Mutating a helical minibinder against an LprI-like domain

A methionine lay at the heart of the target site, its flexible, nonpolar side chain surrounded by binder residues from separate helices. It belonged to the lysozyme inhibitor LprI-like N-terminal domain-containing protein from Asticcacaulis, against which a 75-residue minibinder was varied. Every structure and binding outcome described here came from computation, not from experiment.

Target sequence: MLRYLTLAIIVFSASEAAAQSPDCVNAMTQADMNICADRDYARADAELNRIYKQVRETLKPDAKATQLLITAQRQWIGFRDATCGLEAYPNTGGSMYGMVLTTCKTGLTDARTKDLTGILER

Starting binder sequence: MLTVEQKKKIIYDKINQLEKVLDNPGSRKNKTLLKYSMKIAKALLALYEEIKGSEGVENAYERIMRIIERIEAAM

Structure prediction before any mutation:
């Protein structure tokens, strides 16, 4: 009775132990390269969010500067999405569409992080 | 497991995708995309070697090599 439930749990758990993490230095398939490009974007996005938070804290006593930063970041997000949508558009429906889009966003995100870091270094 | 016909389809579909990347000025400036595109082009060359001499792949080698040359020029 209780023993059968325990066996079912063990079998289910063993199936999930097959999770994968591609070697991005040696990624050779489109699927692995897409995972690696997505991971690199997640890195870039996390770093931008970290720097943006620091800039927000630096500007916090100044409500006008804070509102200007918020507006600029919202407009930049729209710019990123439209610019990268345009870059990826010729590849629409193809196997490289996601990679073109994601690598474009990563590049713009890293550039934005550099710009915002400059605010902290004044 | 892939048939010769499935390999041909992969080769030509991916050649078309890579040519679209290289025809787009914004994509030619994207160094990260070009690095991935080079890996893809080299993998296509290996896949071509598995089926070279088959009917319908006569033009694939030249197109792949031109893609590689265009990527090198843009990097």
């Amino acid at each position: 009775m209780l023993r059968y439930l325990t066996l079912a749990i063990i079998v289910f758990s063993a199936s999930e132990a097959a999770a994968q993490s591609p070697d991005c230095v040696n990624a050779m398939t489109q699927a692995d390269m897409n995972i690696c490009a997505d991971r690199d974007y997640a890195r870039a996005d996390a770093e931008l969010n970290r720097i943006y938070k620091q800039v927000r804290e630096t500007l916090k006593p100044d409500a006008k500067a804070t509102q200007l930063l918020i507006t600029a970041q919202r407009q930049w997000i729209g710019f990123r999405d439209a610019t990268c949508g345009l870059e990826a558009y010729p590849n629409t429906g193809g196997s490289m569409y996601g990679m073109v889009l994601t690598t474009c966003k990563t590049g713009l995100t890293d550039a934005r992080t550099k710009d915002l870091t400059g605010i902290l270094e004044r | 497991m892939l048939t010769v016909e499935q390999k041909k389809k992969i080769i030509y579909d991916k050649i078309n995708q890579l040519e679209k990347v290289l025809d787009n000025p914004g994509s030619r400036k994207n160094k990260t995309l070009l690095k991935y595109s080079m890996k893809i082009a080299k993998a296509l060359l290996a896949l071509y070697e598995e089926i070279k001499g088959s009917e319908g792949v006569e033009n694939a080698y030249e197109r792949i090599m031109r893609i590689i040359e265009r990527i090198e020029a843009a990097m």

That methionine, target M96, was initially touched by binder Q17, L18 and V21 from helix 1 and I40 from helix 3. Elsewhere on binder helix 3, Y36 lay against target M33, A37, M99 and T103. Each variant was compared with the parent sequence, meaning the best design found up to that point, and all mutations refer to the binder.

The first variant combined Q17D, K20T and S27L, and it ranked higher. D17 kept its contacts with target G94 and M96 and its hydrogen bonds to N91 and the S95 backbone, although it made fewer polar contacts than glutamine had. T20 touched target N91 as well as P90, which lysine had already reached. In helix 2, L27 exchanged serine's hydrogen bond to target E87 for a nonpolar contact with V100, while binder N24 gained a bond to E87. Covering the valine may have helped, but this comparison could not divide the credit. All three mutations entered the parent sequence.

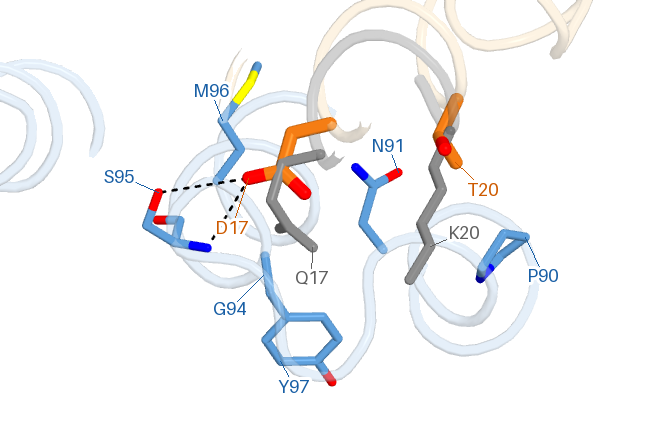
Q17D and K20T beside target P90, N91 and G94 to Y97, with old side chains in gray, new ones in orange and target residues in blue. These views use one predicted model apiece and draw its polar contacts as dashes; some don't hold up in repeat predictions, and the text doesn't count them.

L18F was predicted to be damaging. Phenylalanine touched target M96 as leucine had, and binder K14 and V21 now reached it too. However, binder I40 lost that methionine, and binder N24 and Y36 lost hydrogen bonds to the target backbone. The larger ring probably disturbed the fit around M96, and leucine was retained.

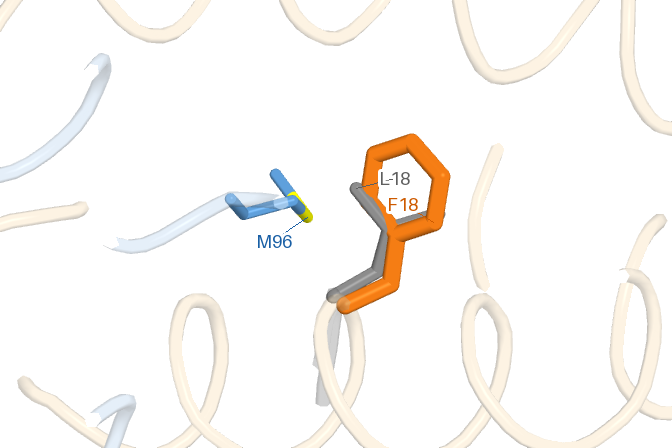
L18F next to target M96.

With D17N and L18K together, predicted binding was greatly reduced. The variant could not be placed reliably on the target, so its contacts were unknown. Both original residues had touched target M96. Bringing a charged lysine against that nonpolar side chain was a plausible cause, though the loss of aspartate's charge could also have contributed.

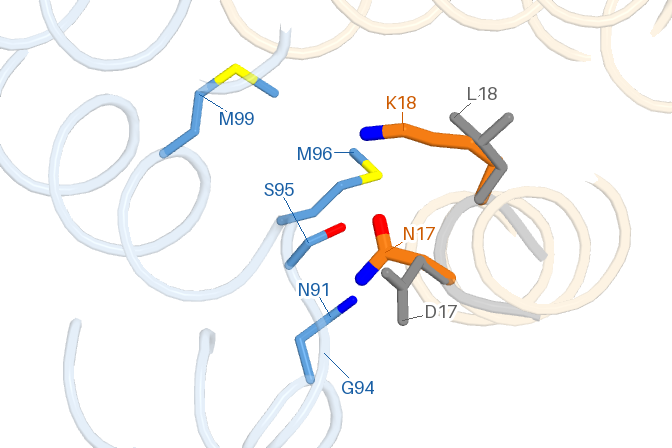
D17N and L18K overlaid on the parent pose, near target N91, G94, S95, M96 and M99.

T32G left predicted binding essentially unchanged. Threonine had only grazed target D40 and T103, and glycine remained at the fringe of T103. Binder L33 picked up a contact with that target threonine as binder Y36 lost one. The T32 side chain apparently contributed little, and the parent sequence stayed as it was.

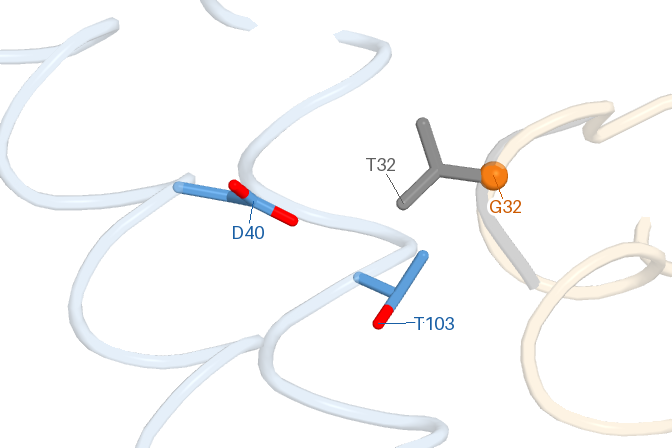
T32G beside target D40 and T103.

A variant carrying D17L, Y36L and Y61K ranked far lower and yielded no dependable complex. In the parent, binder Y36 spread across target M33, C36, A37, M99 and T103 and hydrogen-bonded to D40 and the A37 backbone. Leucine has neither the broad ring nor the hydroxyl, and at position 17 it also removed a polar side chain facing the target loop. Binder Y61 had no consistent contact with the target, but its replacement might have affected the fold. No single cause could be assigned.

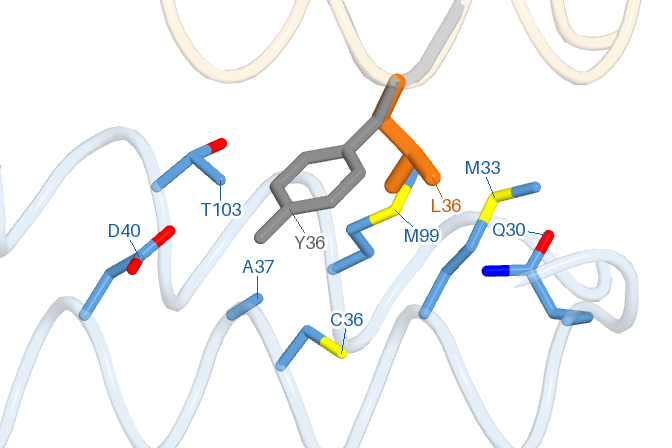
Y36L overlaid on the parent pose, among target Q30, M33, C36, A37, D40, M99 and T103.

T20S was predicted to bind worse. Threonine had rested against target P90 and N91, whereas serine scarcely reached them, and the hydrogen bond from binder Y36 to target D40 also disappeared. Since serine lacks only a methyl group, that small nonpolar surface probably helped seat helix 1 against the proline. T20 was kept.

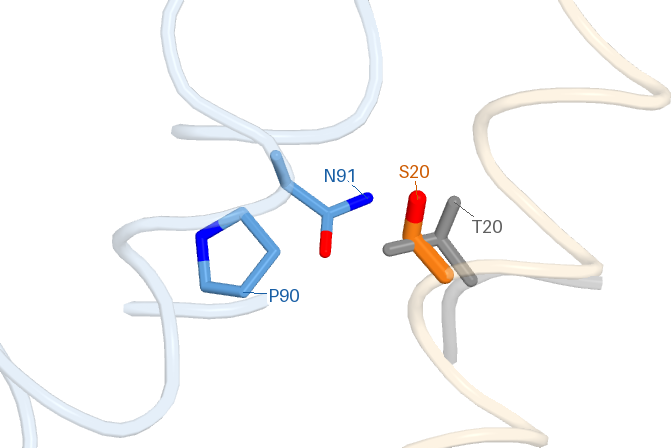
T20S facing target P90 and N91.

The combination of K14R, L18F and K39E was far inferior by the score, and its binding mode was unresolved. Binder K14 had hydrogen-bonded to target Q30 and S95, while K39 lay along target M33 and bonded to the V25 backbone. Glutamate cannot donate a hydrogen bond to a backbone carbonyl as lysine can. L18F had already been unfavorable alone, so the loss could not be attributed simply to charge reversal.

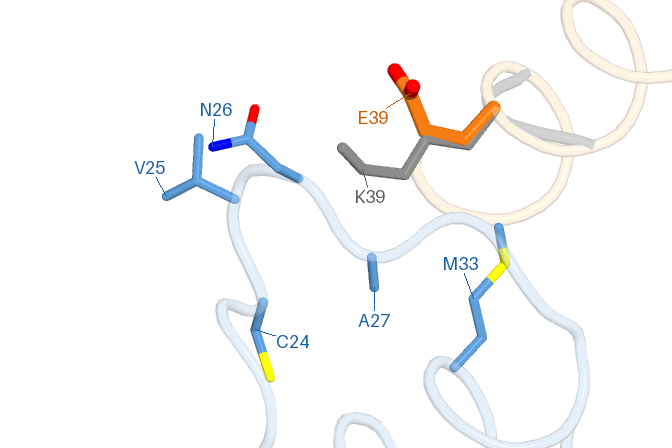
K39E overlaid on the parent pose, near target C24 to A27 and M33.

Pairing K14R with D17F was predicted to be severely damaging. No trustworthy arrangement of the two proteins emerged. Phenylalanine put a large ring where a short carboxylate had met the target loop at G94 and S95, which may have caused crowding. Arginine preserved the charge at position 14 but changed the size and geometry of the group that had bonded to target Q30 and S95. Their effects were not separated.

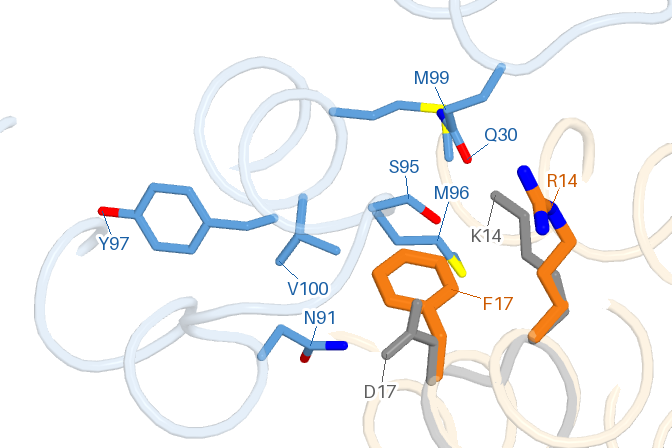
D17F and K14R overlaid on the parent pose, with target Q30, N91, S95 to Y97, M99 and V100.

The reversion D17Q ranked lower. Glutamine kept the contacts with target G94 and M96 and added hydrogen bonds to N91 and the M96 backbone, but lost the bond to the S95 backbone. Additional hydrogen bonds therefore did not guarantee a better prediction. This single change supported a contribution from D17 to the earlier gain, perhaps because a shorter, charged side chain suited the loop. Aspartate remained.

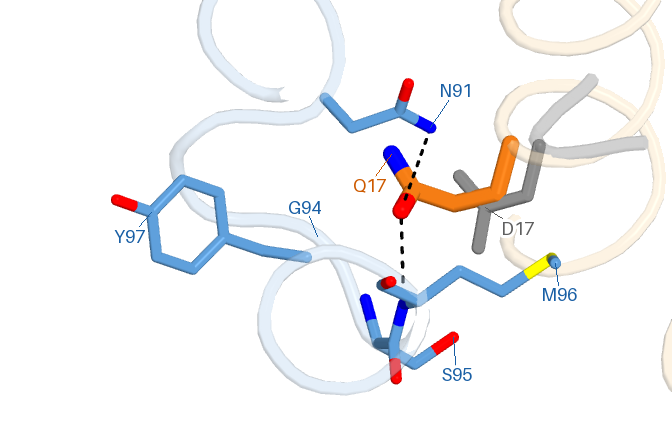
D17Q beside target N91 and G94 to Y97.

A43I was predicted to be advantageous. Alanine had made no lasting contact with the target, whereas isoleucine reached from helix 3 to target M28. The larger hydrocarbon side chain probably covered nonpolar surface that alanine had left exposed, extending the interface with no other contact lost. I43 was carried into the parent sequence.

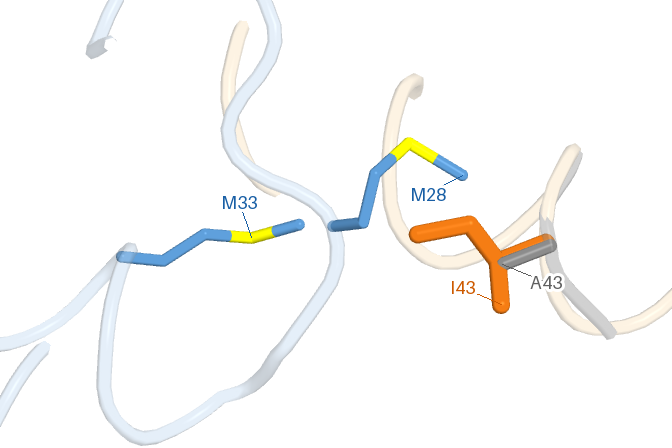
A43I near target M28 and M33.

Predicted binding was sharply reduced by Y36V with K39S. The resulting pose was too uncertain to interpret. Both mutations shortened side chains that had covered target M33. Valine could hardly span the tyrosine's patch or bond to target D40, and serine was probably too short to replace lysine's hydrogen bonds, which by now reached the backbone of both target C24 and V25. Either loss might have been enough.

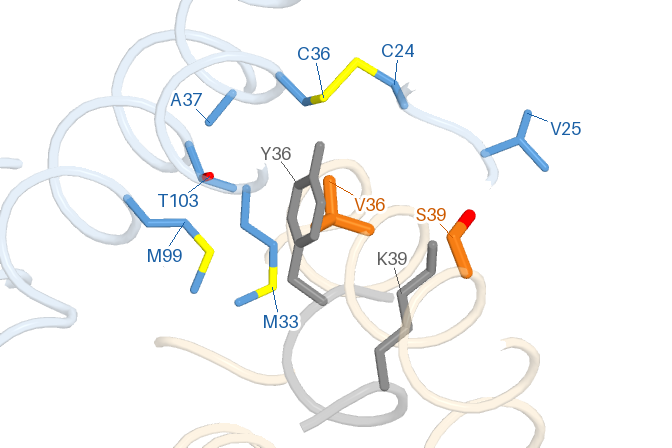
Y36V and K39S with target C24, V25, M33, C36, A37, M99 and T103.

K14P, L33E and K39P together ranked much lower, with no credible placement on the target. Each proline removed a lysine that had formed hydrogen bonds across the interface, and each fell within a helix, where proline interrupts backbone hydrogen bonding. L33E also introduced a charge where leucine had touched target V100. Both the fold and the interface may have suffered.

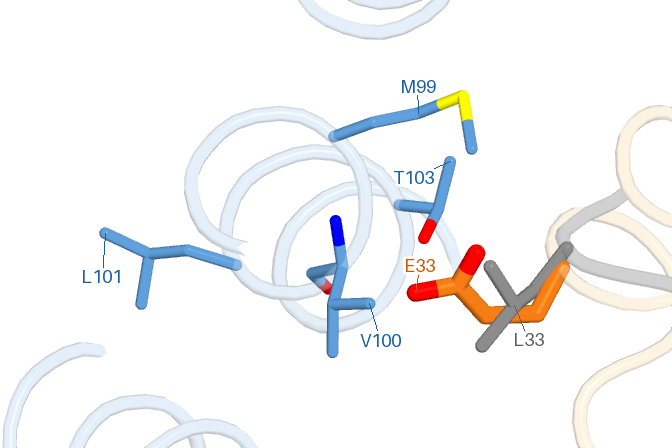
L33E overlaid on the parent pose, near target M99, V100, L101 and T103.

The variant with T20R, L27S and K39F was predicted to bind much worse. Here the new contacts could be examined. R20 only brushed target P90 and N91, and S27 regained hydrogen bonding to target E87 but gave up V100, while binder N24 lost a bond to E87. F39 still touched target M33 but had no side-chain donor for the C24 and V25 backbone. Gains elsewhere, including binder V21 against target M96, evidently did not compensate, although the share of each mutation was unknown.

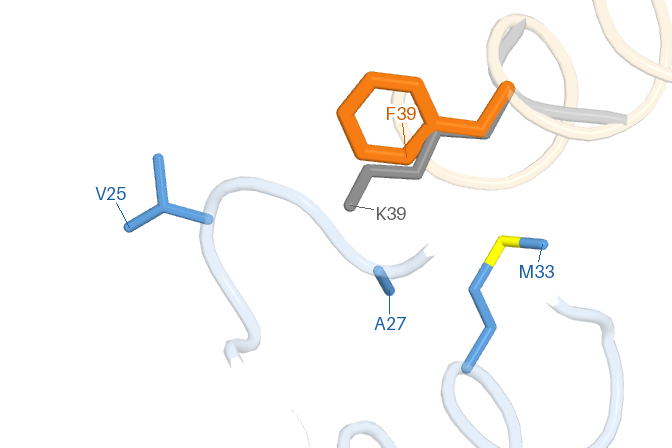
K39F near target V25, A27 and M33, with the parent binder overlaid on the variant's pose.

G53N was predicted to be tolerated, ranking about level with the parent. Neither residue at this binder loop position made sustained contact with the target, which probably explained the indifference. The mutation was not adopted.

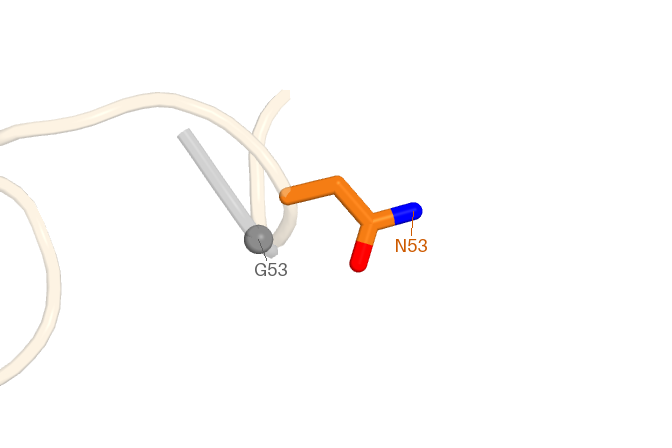
G53N, with no target residue close enough to be drawn.

Introducing D17S, G26H and I43T gave a design far inferior by the score. Its position on the target could not be established. Serine removed the carboxylate facing target S95 and M96, and threonine offered target M28 a smaller, more polar partner than isoleucine. Histidine added bulk where glycine had just skirted target E87. Two individually favored residues had been replaced, but the histidine could also have mattered.

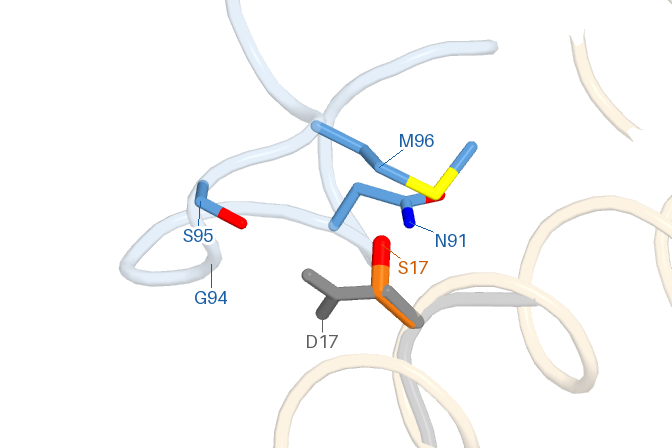
D17S overlaid on the parent pose, beside target N91, G94, S95 and M96.

T20D, L33V and K39V were predicted to be highly damaging in combination. The complex again lacked a reliable geometry. Aspartate placed a charge by target P90, V33 had less reach toward target V100, and V39 could not reproduce lysine's bonds to the target C24 and V25 backbone. Valine also favors helices less than either residue it replaced. These explanations could not be distinguished.

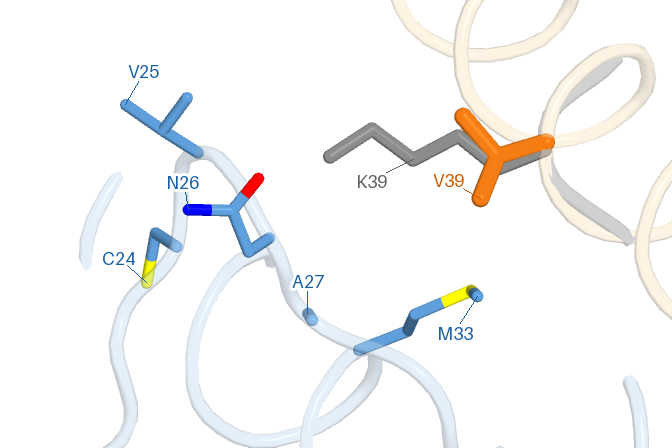
K39V overlaid on the parent pose, near target C24 to A27 and M33.

With T32I and S37L, predicted binding was improved. I32 settled against target T103, which threonine had only grazed. Serine at position 37 had been at the margin of target M96, and leucine lightly touched both M96 and M99. Binder L33 gained target T103 and binder I40 gained target M99, while D17 lost its G94 contact and its bonds to the S95 and M96 backbone. Better nonpolar packing along helix 3 may have outweighed those losses, though neither mutation was tested alone. Both were retained.

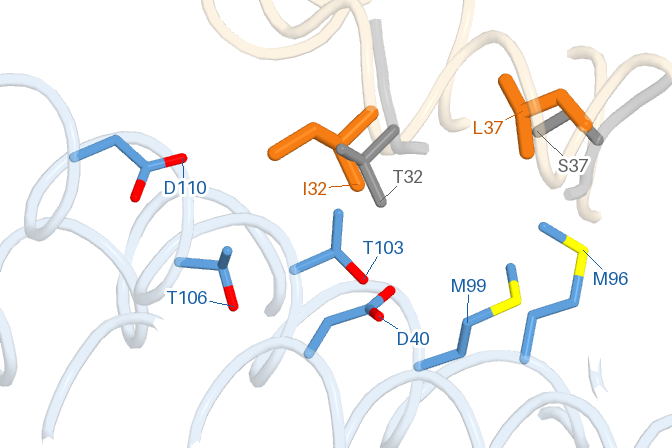
T32I and S37L with target D40, M96, M99, T103, T106 and D110.

This design was the best overall. It carried Q17D, K20T, S27L, T32I, S37L and A43I, had a confidently modelled interface, and was predicted to bind far better than the starting design.

Final binder sequence: MLTVEQKKKIIYDKINDLETVLDNPGLRKNKILLKYLMKIAKILLALYEEIKGSEGVENAYERIMRIIERIEAAM

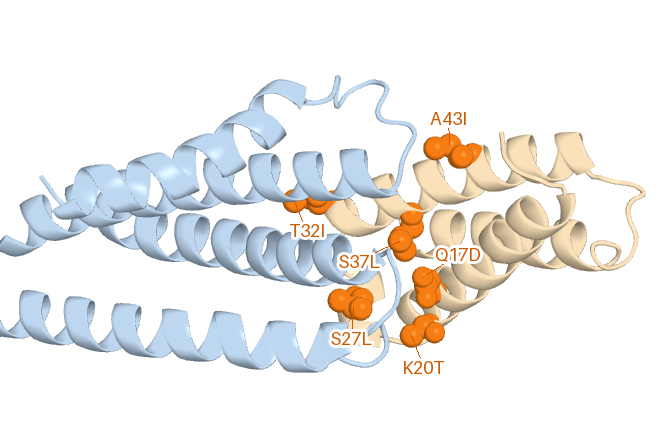
The final complex, with the target in pale blue, the binder in pale orange and side chains that differ from the start as orange spheres.

The predictions favored a binder that covered the target's methionine-rich surface with aliphatic side chains: L18 against target M96, I40 across target M33, M96 and M99, and I43 against target M28. Binder L27, I32 and L33 extended this cover over target V100 and T103, with L37 at the edge of the methionines, although their individual contributions were not established. Along the target loop from P90 to S95, single mutations favored aspartate over glutamine at binder position 17 and threonine over serine at position 20.

The favored design also kept binder Y36, with its broad ring and its hydrogen bond to target D40, and the lysine donors K14, for target Q30 and S95, and K39, for the target C24 and V25 backbone. Every variant replacing one of these ranked far lower, though always alongside other mutations. The predictions argued against phenylalanine at binder position 18 and, less directly, against charges on the nonpolar patch, prolines within the helices and shortening the side chains at positions 36 and 39.